Substitutions in an antibody Fv modelled against a bacterial monooxygenase

The starting design was an Fv with heavy (HC) and light (LC) chains, placed against the antibiotic biosynthesis monooxygenase of Wenzhouxiangella sp. XN24. All structures and outcomes were predicted computationally, and none was measured.

Target: MFGLLGKIIALHGKREALARVLIDGVGGMPGCLSYIVAYDLQDEDALWVTEVWENKESHEASLSVPSVQDAISEGRSLIWTFGERFETTPVGGTVSARLRKAIRKDGPGETAVPMFTPR

Starting design: VH: QVQLVESGPALVKPTQTLTLTCSFSGFSFSTSRVAVSWIRQPPGKALEWLALIEYDDSKLYSSSLKTRLTISKDTSKSQVVLTMTNMDPVDTATYYCARSRRRPGVPGPGLDLWGRGTLVTVSS VL: QPVLTQPPSASGTPGQRVTISCSGSSSKFLLAFISWYQQVPGTAPKLLIYGDSNRASGVPDRFSGSKSATSASLAISGLQSEDEADYYCAAQDPSSNDAWVFGGGTKLTVL

Computed backbone of the complex, before any changes:
């Protein structure tokens, strides 16, 4: 397994739009096991992306997929720059169905997204 | 007036530690979302980025040099300090500090303000 | 890490248009934001272009930048003798913590 942790700094006021593009456009690609976007608590323009892939080759291959390139081009207009980047070797973990509901905004006026917070 | 000024030794012996200071005026980390970078240029050669420090104390280092570099800032003195260990004659270069800042509505950073540079010669 | 490749030299006559290329060796060049710097010999570099195509404050509109998925270009129209300088492209390496990677530079001669 191949892991990434990266900081992205959005243009001022564009962090929410950037998060939406990343979640909708990159998560769920073949070989992507986890793709979590989180806001930085100190910098209102910064977010973090935690990724887990089957292998580094699956991650590299996804960058060449036309739909991913389209999402990158759309998200690129919302990015100021990239911050710190870390590669990891994931050794295990769990993801609950509650996180998937927190990412999805289903139904009009339905439940404001409850933040999934690890205990 | 908005400016950056590098200071430090002109001559360093091999194996010594280089300490450079970037003093800036006309802006501050507390009122601007800026990053300050160090860049060097060996005589007659290309520019090489070394490190940066952001207003929130986040730091990035050149992947090829990171074991030799430490960057820090003193916000109250408007200074950024670079330390480079184990100097070698190949590290002879003009050393610059330069600023980048977030601009509304425009993707991508630029180093929009540079100091005049300081020449550091590493020789026995 | 990606290498930014520039021609080592370029030339033109006053009034002409000159372009300087900057190409990346990595498939991640699409993600890069390109900036361009002018360096007159003996002086510090000066920002010309950032975010691929945006002119820095005080830069004449005869300087322009463009970018594709695999390369970037600086164009100088109405070439003047004062444009004789070294020109550098730069970008972040999104696959590492290198915030700035510079090209090798292009020496522009005005004939």
């Amino acid at each position: 397994m191949f892991g990434l942790l990266g900081k992205i700094i959005a243009l001022h006021g564009k962090r929410e739009a950037l998060a939406r593009v990343l979640i909708d456009g990159v998560g769920g690609m073949p070989g992507c096991l986890s793709y979590i976007v989180a806001y930085d608590l100190q910098d209102e323009d910064a977010l973090w992306v935690t990724e887990v892939w089957e292998n580094k080759e699956s991650h590299e291959a996804s960058l060449s997929v036309p739909s991913v390139q389209d999402a990158i081009s759309e998200g690129r207009s919302l990015i100021w720059t990239f911050g710190e980047r870390f590669e990891t070797t994931p050794v295990g973990g769990t993801v609950s169905a509650r996180l998937r509901k927190a990412i999805r905004k289903d139904g009009p006026g339905e439940t404001a997204v409850p933040m999934f917070t690890p205990r | 007036q908005v400016q950056l000024v590098e200071s430090g030794p002109a001559l360093v012996k091999p194996t010594q530690t280089l300490t450079l200071t970037c003093s800036f005026s006309g802006f501050s980390f507390s009122t601007s979302r800026v990053a300050v970078s160090w860049i060097r240029q060996p005589p007659g050669k290309a520019l090489e980025w070394l490190a940066l420090i952001e207003y929130d104390d986040s730091k990035l280092y050149s992947s090829s040099l990171k074991t030799r570099l430490t960057i820090s800032k003193d916000t109250s003195k408007s200074q950024v300090v670079l330390t480079m260990t184990n100097m070698d004659p190949v590290d002879t270069a003009t050393y610059y500090c330069a600023r980048s800042r977030r601009r509304p509505g425009v993707p991508g950073p630029g180093l929009d303000l540079w100091g005049r540079g300081t020449l550091v010669t590493v020789s026995s | 890490q990606p290498v930014l490749t520039q021609p080592p030299s370029a030339s033109g006559t006053p009034g002409q248009r000159v372009t300087i290329s900057c190409s990346g060796s990595s498939s991640k060049f699409l993600l890069a934001f390109i900036s361009w710097y002018q360096q007159v010999p003996g002086t510090a570099p000066k920002l010309l272009i950032y975010g691929d195509s945006n002119r820095a404050s005080g830069v004449p509109d005869r300087f322009s930048g463009s970018k594709s998925a695999t390369s970037a270009s600086l164009a100088i129209s109405g070439l003047q003798s004062e444009d004789e300088a070294d020109y550098y492209c730069a970008a972040q390496d999104p696959s590492s913590n290198d915030a700035w990677v510079f090209g090798g530079g292009t020496k522009l001669t005005v004939l």

Numbering is sequential along each chain, and residues without a chain label are the target's. HC Arg33 and HC Arg102 faced the acidic loop spanning Asp43 to Asp45, while CDR-H3 lay against Leu11 and the Trp80 strand. CDR-L1 covered Ile72, Arg76 and Phe82, and CDR-L3 reached Arg85. Each mutant was built on and compared with the baseline, the best design so far.

1. Bearing HC V106K + LC L30F + LC L31I, the Fv was predicted to bind more strongly, and it became the baseline. Both CDR-L1 residues kept their hydrophobic contacts, while the backbone hydrogen bond to Arg76 passed from LC position 30 to 31. HC position 106 remained peripheral. No single substitution could be credited.

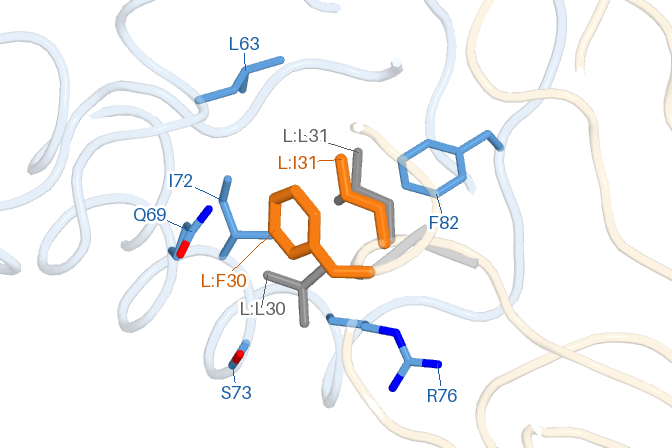
LC L30F and LC L31I near Ile72, Arg76 and Phe82, with old side chains gray, new ones orange and target residues blue. These views use one predicted model apiece and draw its polar contacts as dashes; only those that persist from model to model count as bonds in the text.

2. With HC G108V introduced, predicted affinity fell sharply. HC Gly108 had hydrogen-bonded to Trp80, backbone to backbone, and the mutant could not be placed reliably. This close approach probably left no room for a branched side chain.

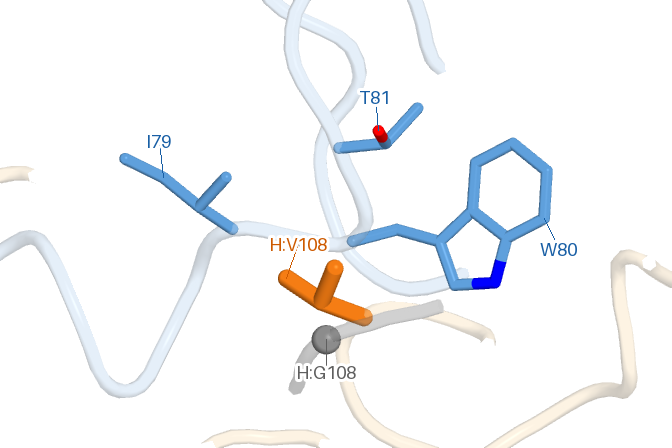
HC G108V beside Ile79, Trp80 and Thr81.

3. The HC E54K + HC K106V + LC F30L mutant may well bind less tightly than the baseline, according to the model. It reversed two earlier substitutions and put HC Lys54 against Ile9. HC Arg102 shifted from Ile9 and Asp43 toward Ala10 and His12, but the cause of the decline was not isolated.

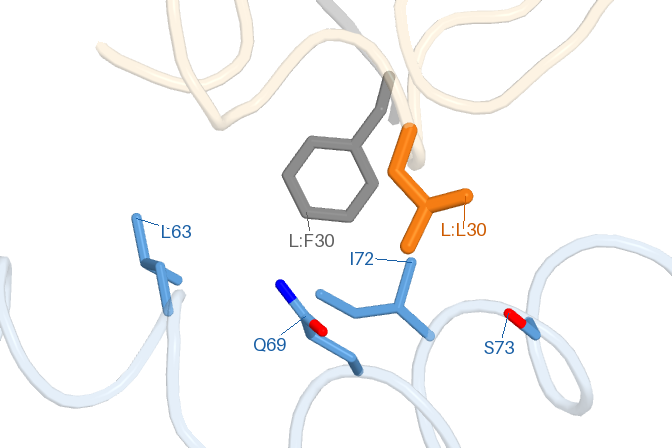
LC F30L near Gln69 and Ile72.

4. Per the model, HC R33Q probably left recognition intact, and the baseline was retained. Glutamine gave up the salt bridges to Asp43, Glu44 and Asp45, while HC Arg101 gained a backbone hydrogen bond to Trp80. A positive charge at HC position 33 thus appeared dispensable.

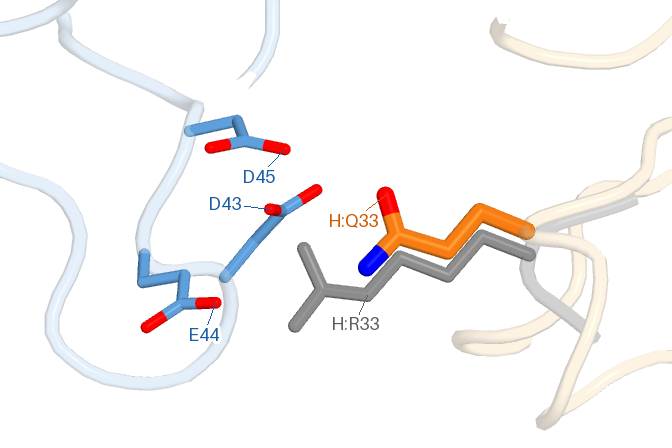
HC R33Q facing Asp43, Glu44 and Asp45.

5. After HC G105W + LC I31D + LC Q92E, predicted binding deteriorated greatly, and no dependable pose emerged. HC Gly105 had grazed Leu11, and both LC residues had rested on Phe82. Added bulk in CDR-H3 or carboxylates beside that aromatic ring could have been responsible.

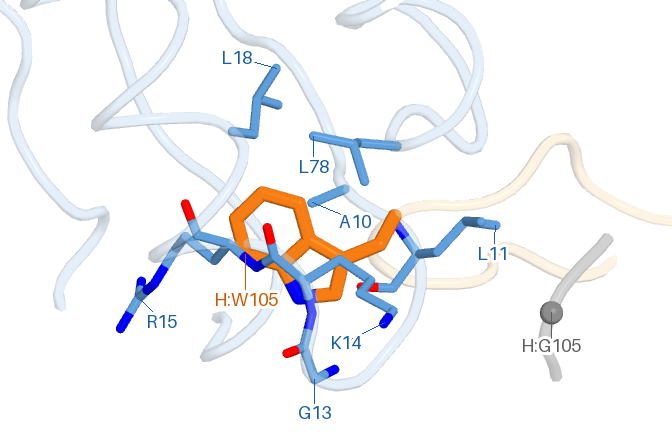
HC G105W, overlaid on the earlier pose, near Ala10, Leu11 and Leu78.

6. If HC R103Y + HC K106L + LC I31F were made, the Fv would be expected to bind far worse. The HC positions stayed marginal. LC Phe31 reached Leu63 and kept Ile72, but lost Phe82 and the backbone bond to Arg76, suggesting that the ring fitted poorly.

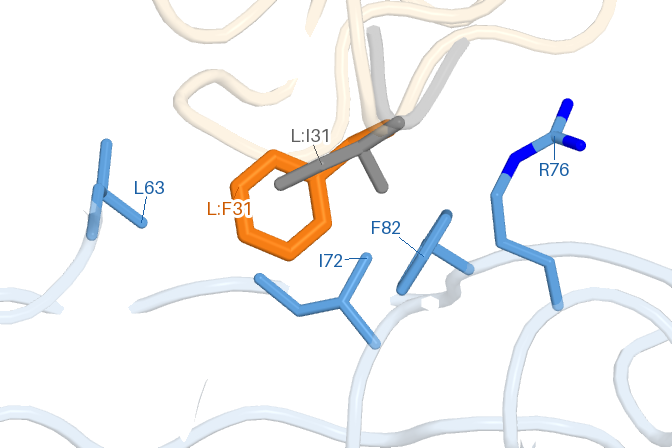
LC I31F among Leu63, Ile72, Arg76 and Phe82.

7. Bearing HC P109I + LC I31E, the Fv was predicted to bind much less strongly and had no reliable placement. HC Pro109 had packed against Trp80 and Thr81. Losing its rigidity, or bringing a charge between Ile72 and Phe82, may have disrupted the fit.

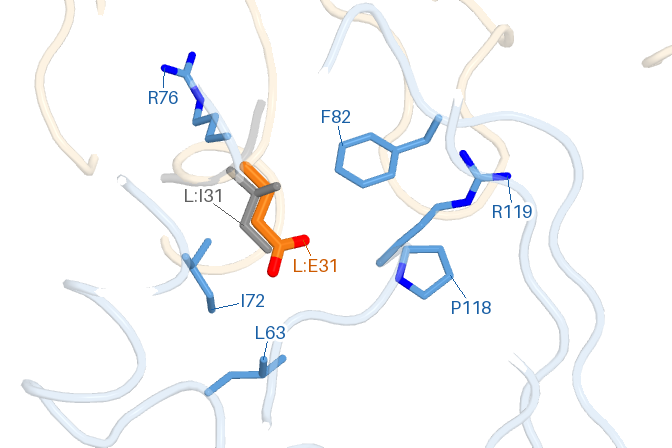
LC I31E, overlaid on the earlier pose, near Ile72, Arg76 and Phe82.

8. With HC R33K introduced, computed affinity rose, and this mutant became the baseline. Lysine made the same salt bridges as arginine, to Asp43, Glu44 and Asp45, so the contacts did not explain the gain.

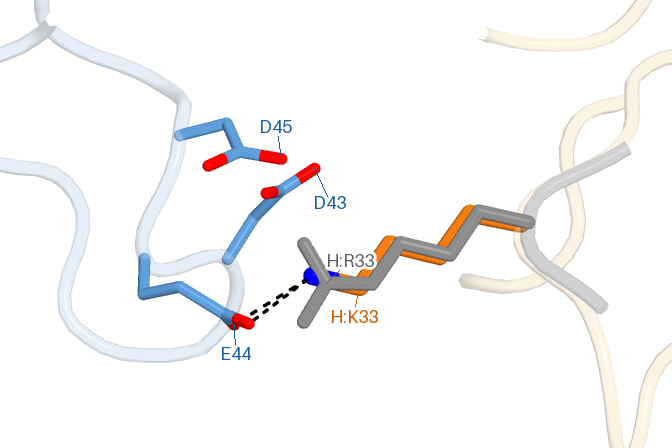
HC R33K facing Asp43, Glu44 and Asp45.

9. The LC D52A + LC N97D mutant was modelled as binding far less tightly. Alanine removed the CDR-L2 salt bridge to Arg76. LC Asp97 formed one with Arg85, but the hydrogen bonds from LC positions 95 and 97 to that residue disappeared. The new ion pair apparently could not offset these losses.

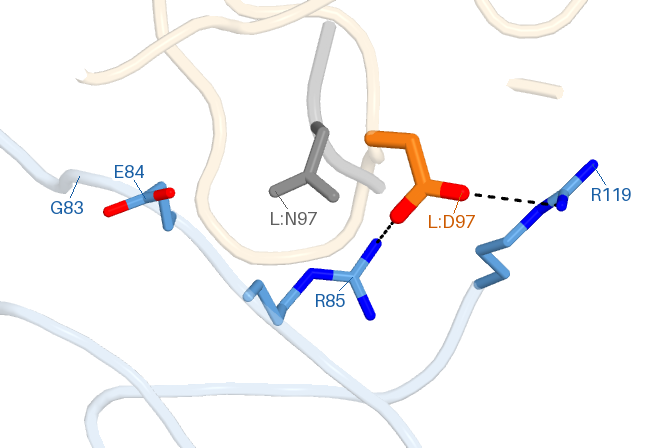
LC N97D near Glu84 and Arg85.

10. Per the model, HC Y55W + HC L60S + LC F30P probably impaired recognition. In CDR-H2, tryptophan replaced a hydrogen bond to Asp43 with packing, and the short serine lost Glu84. LC Pro30 gave up the phenylalanine's contacts with Gln69 and Ile72. Any of these could have contributed.

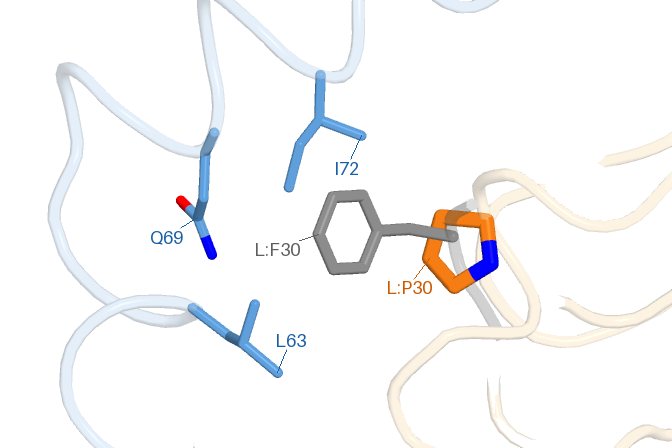
LC F30P near Leu63, Gln69 and Ile72.

11. After HC R102A + HC P107L, predicted binding deteriorated markedly. Alanine lost the salt bridges to Asp43 and Asp45 and most of the packing on Ile9 and Trp80, while leucine kept Leu11 but lost Ser77. Neighboring HC Arg103 took over several of the arginine's contacts, evidently without compensating.

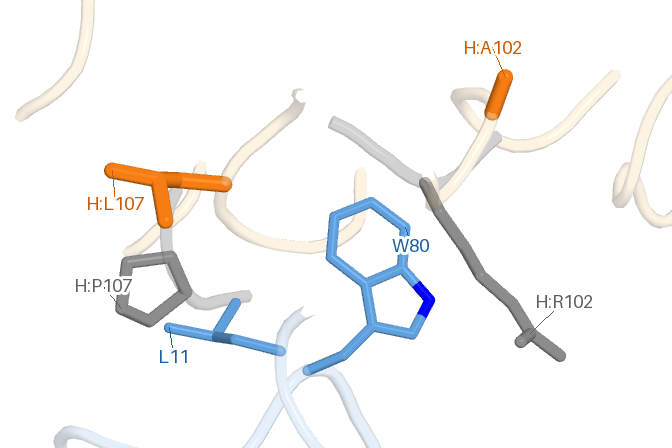
HC R102A and HC P107L near Leu11 and Trp80, with the old binder overlaid on the new pose.

12. If HC R101Y + HC P107V + HC G108K were made, binding would be expected to be far worse. The model found no trustworthy pose. As with valine, replacing HC Gly108 may have obstructed backbone pairing with Trp80, although the other substitutions could also have distorted CDR-H3.

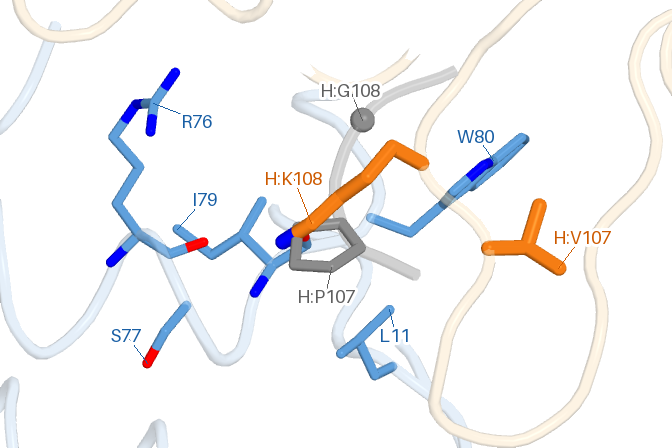
HC P107V and HC G108K, overlaid on the earlier pose, near Leu11, Ser77 and Trp80.

13. Bearing HC E54F + HC R102K, the Fv was predicted to bind more strongly, and the pair was carried forward. Where glutamate had only brushed Ile9, HC Phe54 packed against Ile9, Trp80, Thr81 and Gly83, plausibly covering a largely nonpolar surface. HC Lys102 gave up Ile9 and Asp43, kept Asp45 and Trp80, and gained Leu11 and a hydrogen bond to the Ala10 backbone. Their contributions were not separated.

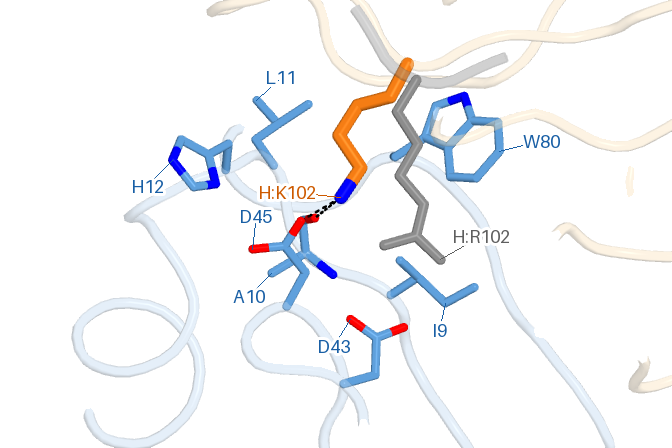
HC R102K among Ala10, Leu11, Asp45 and Trp80.

14. With LC I31Q introduced, predicted affinity held steady, leaving the baseline in place. Glutamine lost Phe82 but kept Ile72 and the backbone bond to Arg76, so a neutral polar side chain appeared acceptable here.

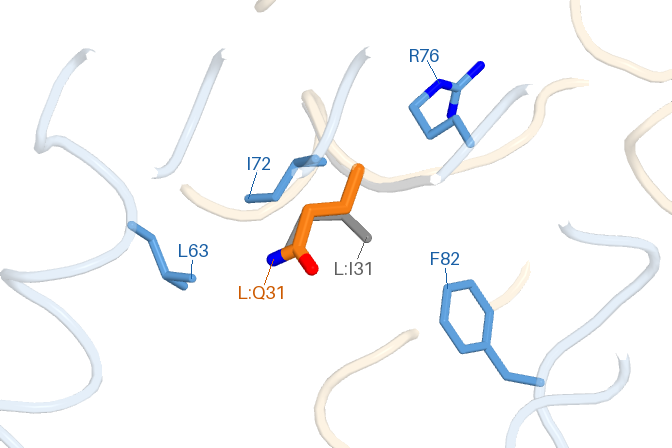
LC I31Q near Ile72, Arg76 and Phe82.

15. The HC S58G + HC L60I mutant may well bind as tightly as the baseline, by prediction, and was not adopted. Glycine lost most contact with Glu84, whereas isoleucine preserved leucine's packing on Gly83 and Glu84. This edge of CDR-H2 seemed to tolerate modest changes.

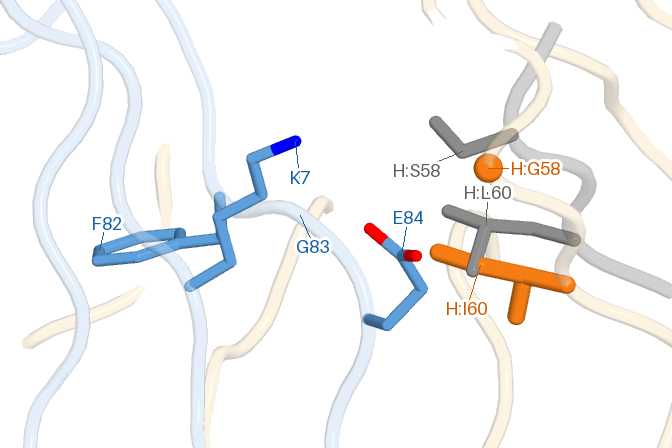
HC S58G and HC L60I near Gly83 and Glu84.

16. Per the model, HC Y55L + HC P109R + LC S96Y probably impaired recognition severely. HC Leu55 lost Asp43, and LC Tyr96 made no stable contact. HC Arg109 added a hydrogen bond to Thr81 and packing on Trp80, but contacts slipped elsewhere, including HC Pro107 with Leu11, perhaps because the loop had changed shape.

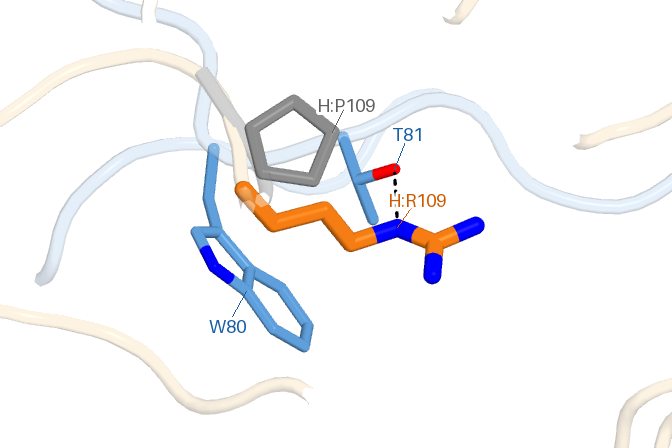
HC P109R beside Trp80 and Thr81.

Mutant 13 was the best overall, with a confidently modelled interface and predicted binding far better than at the start. It carried HC R33K + E54F + R102K + V106K and LC L30F + L31I.

Final design: VH: QVQLVESGPALVKPTQTLTLTCSFSGFSFSTSKVAVSWIRQPPGKALEWLALIFYDDSKLYSSSLKTRLTISKDTSKSQVVLTMTNMDPVDTATYYCARSRKRPGKPGPGLDLWGRGTLVTVSS VL: QPVLTQPPSASGTPGQRVTISCSGSSSKFFIAFISWYQQVPGTAPKLLIYGDSNRASGVPDRFSGSKSATSASLAISGLQSEDEADYYCAAQDPSSNDAWVFGGGTKLTVL

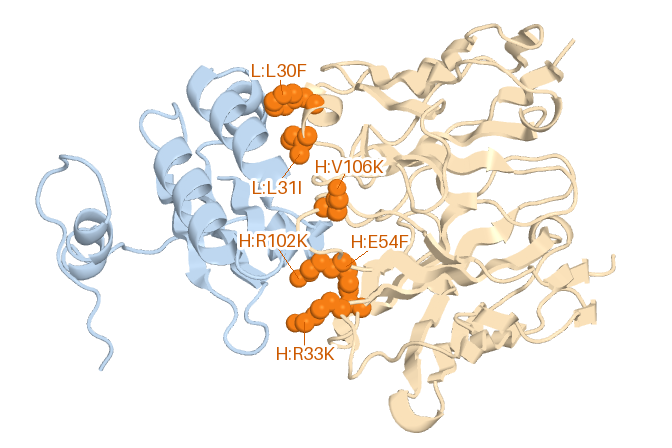
The final complex, with the target pale blue, the binder pale orange and side chains differing from the start as orange spheres.

The predictions favored a binder that pairs its backbone with Ile79 and Trp80 through HC Gly108, flanked by prolines. Around Ile9 and Trp80, they favored aromatic HC Phe54 together with a long basic residue at HC position 102 that reaches Asp45. Lysine was preferred at HC position 33, and HC Tyr55 supplied a hydrogen bond to Asp43. Near Ile72, the preferred combination was LC Phe30 with an uncharged, medium-sized residue at LC position 31, supported by LC Asp52 at Arg76 and LC Asn97 at Arg85. Replacing HC Gly108 was the clearest change to avoid. Acidic or aromatic residues at LC position 31, loss of either flanking proline and loss of HC Tyr55 also accompanied poorer predictions, though only in combination with other substitutions.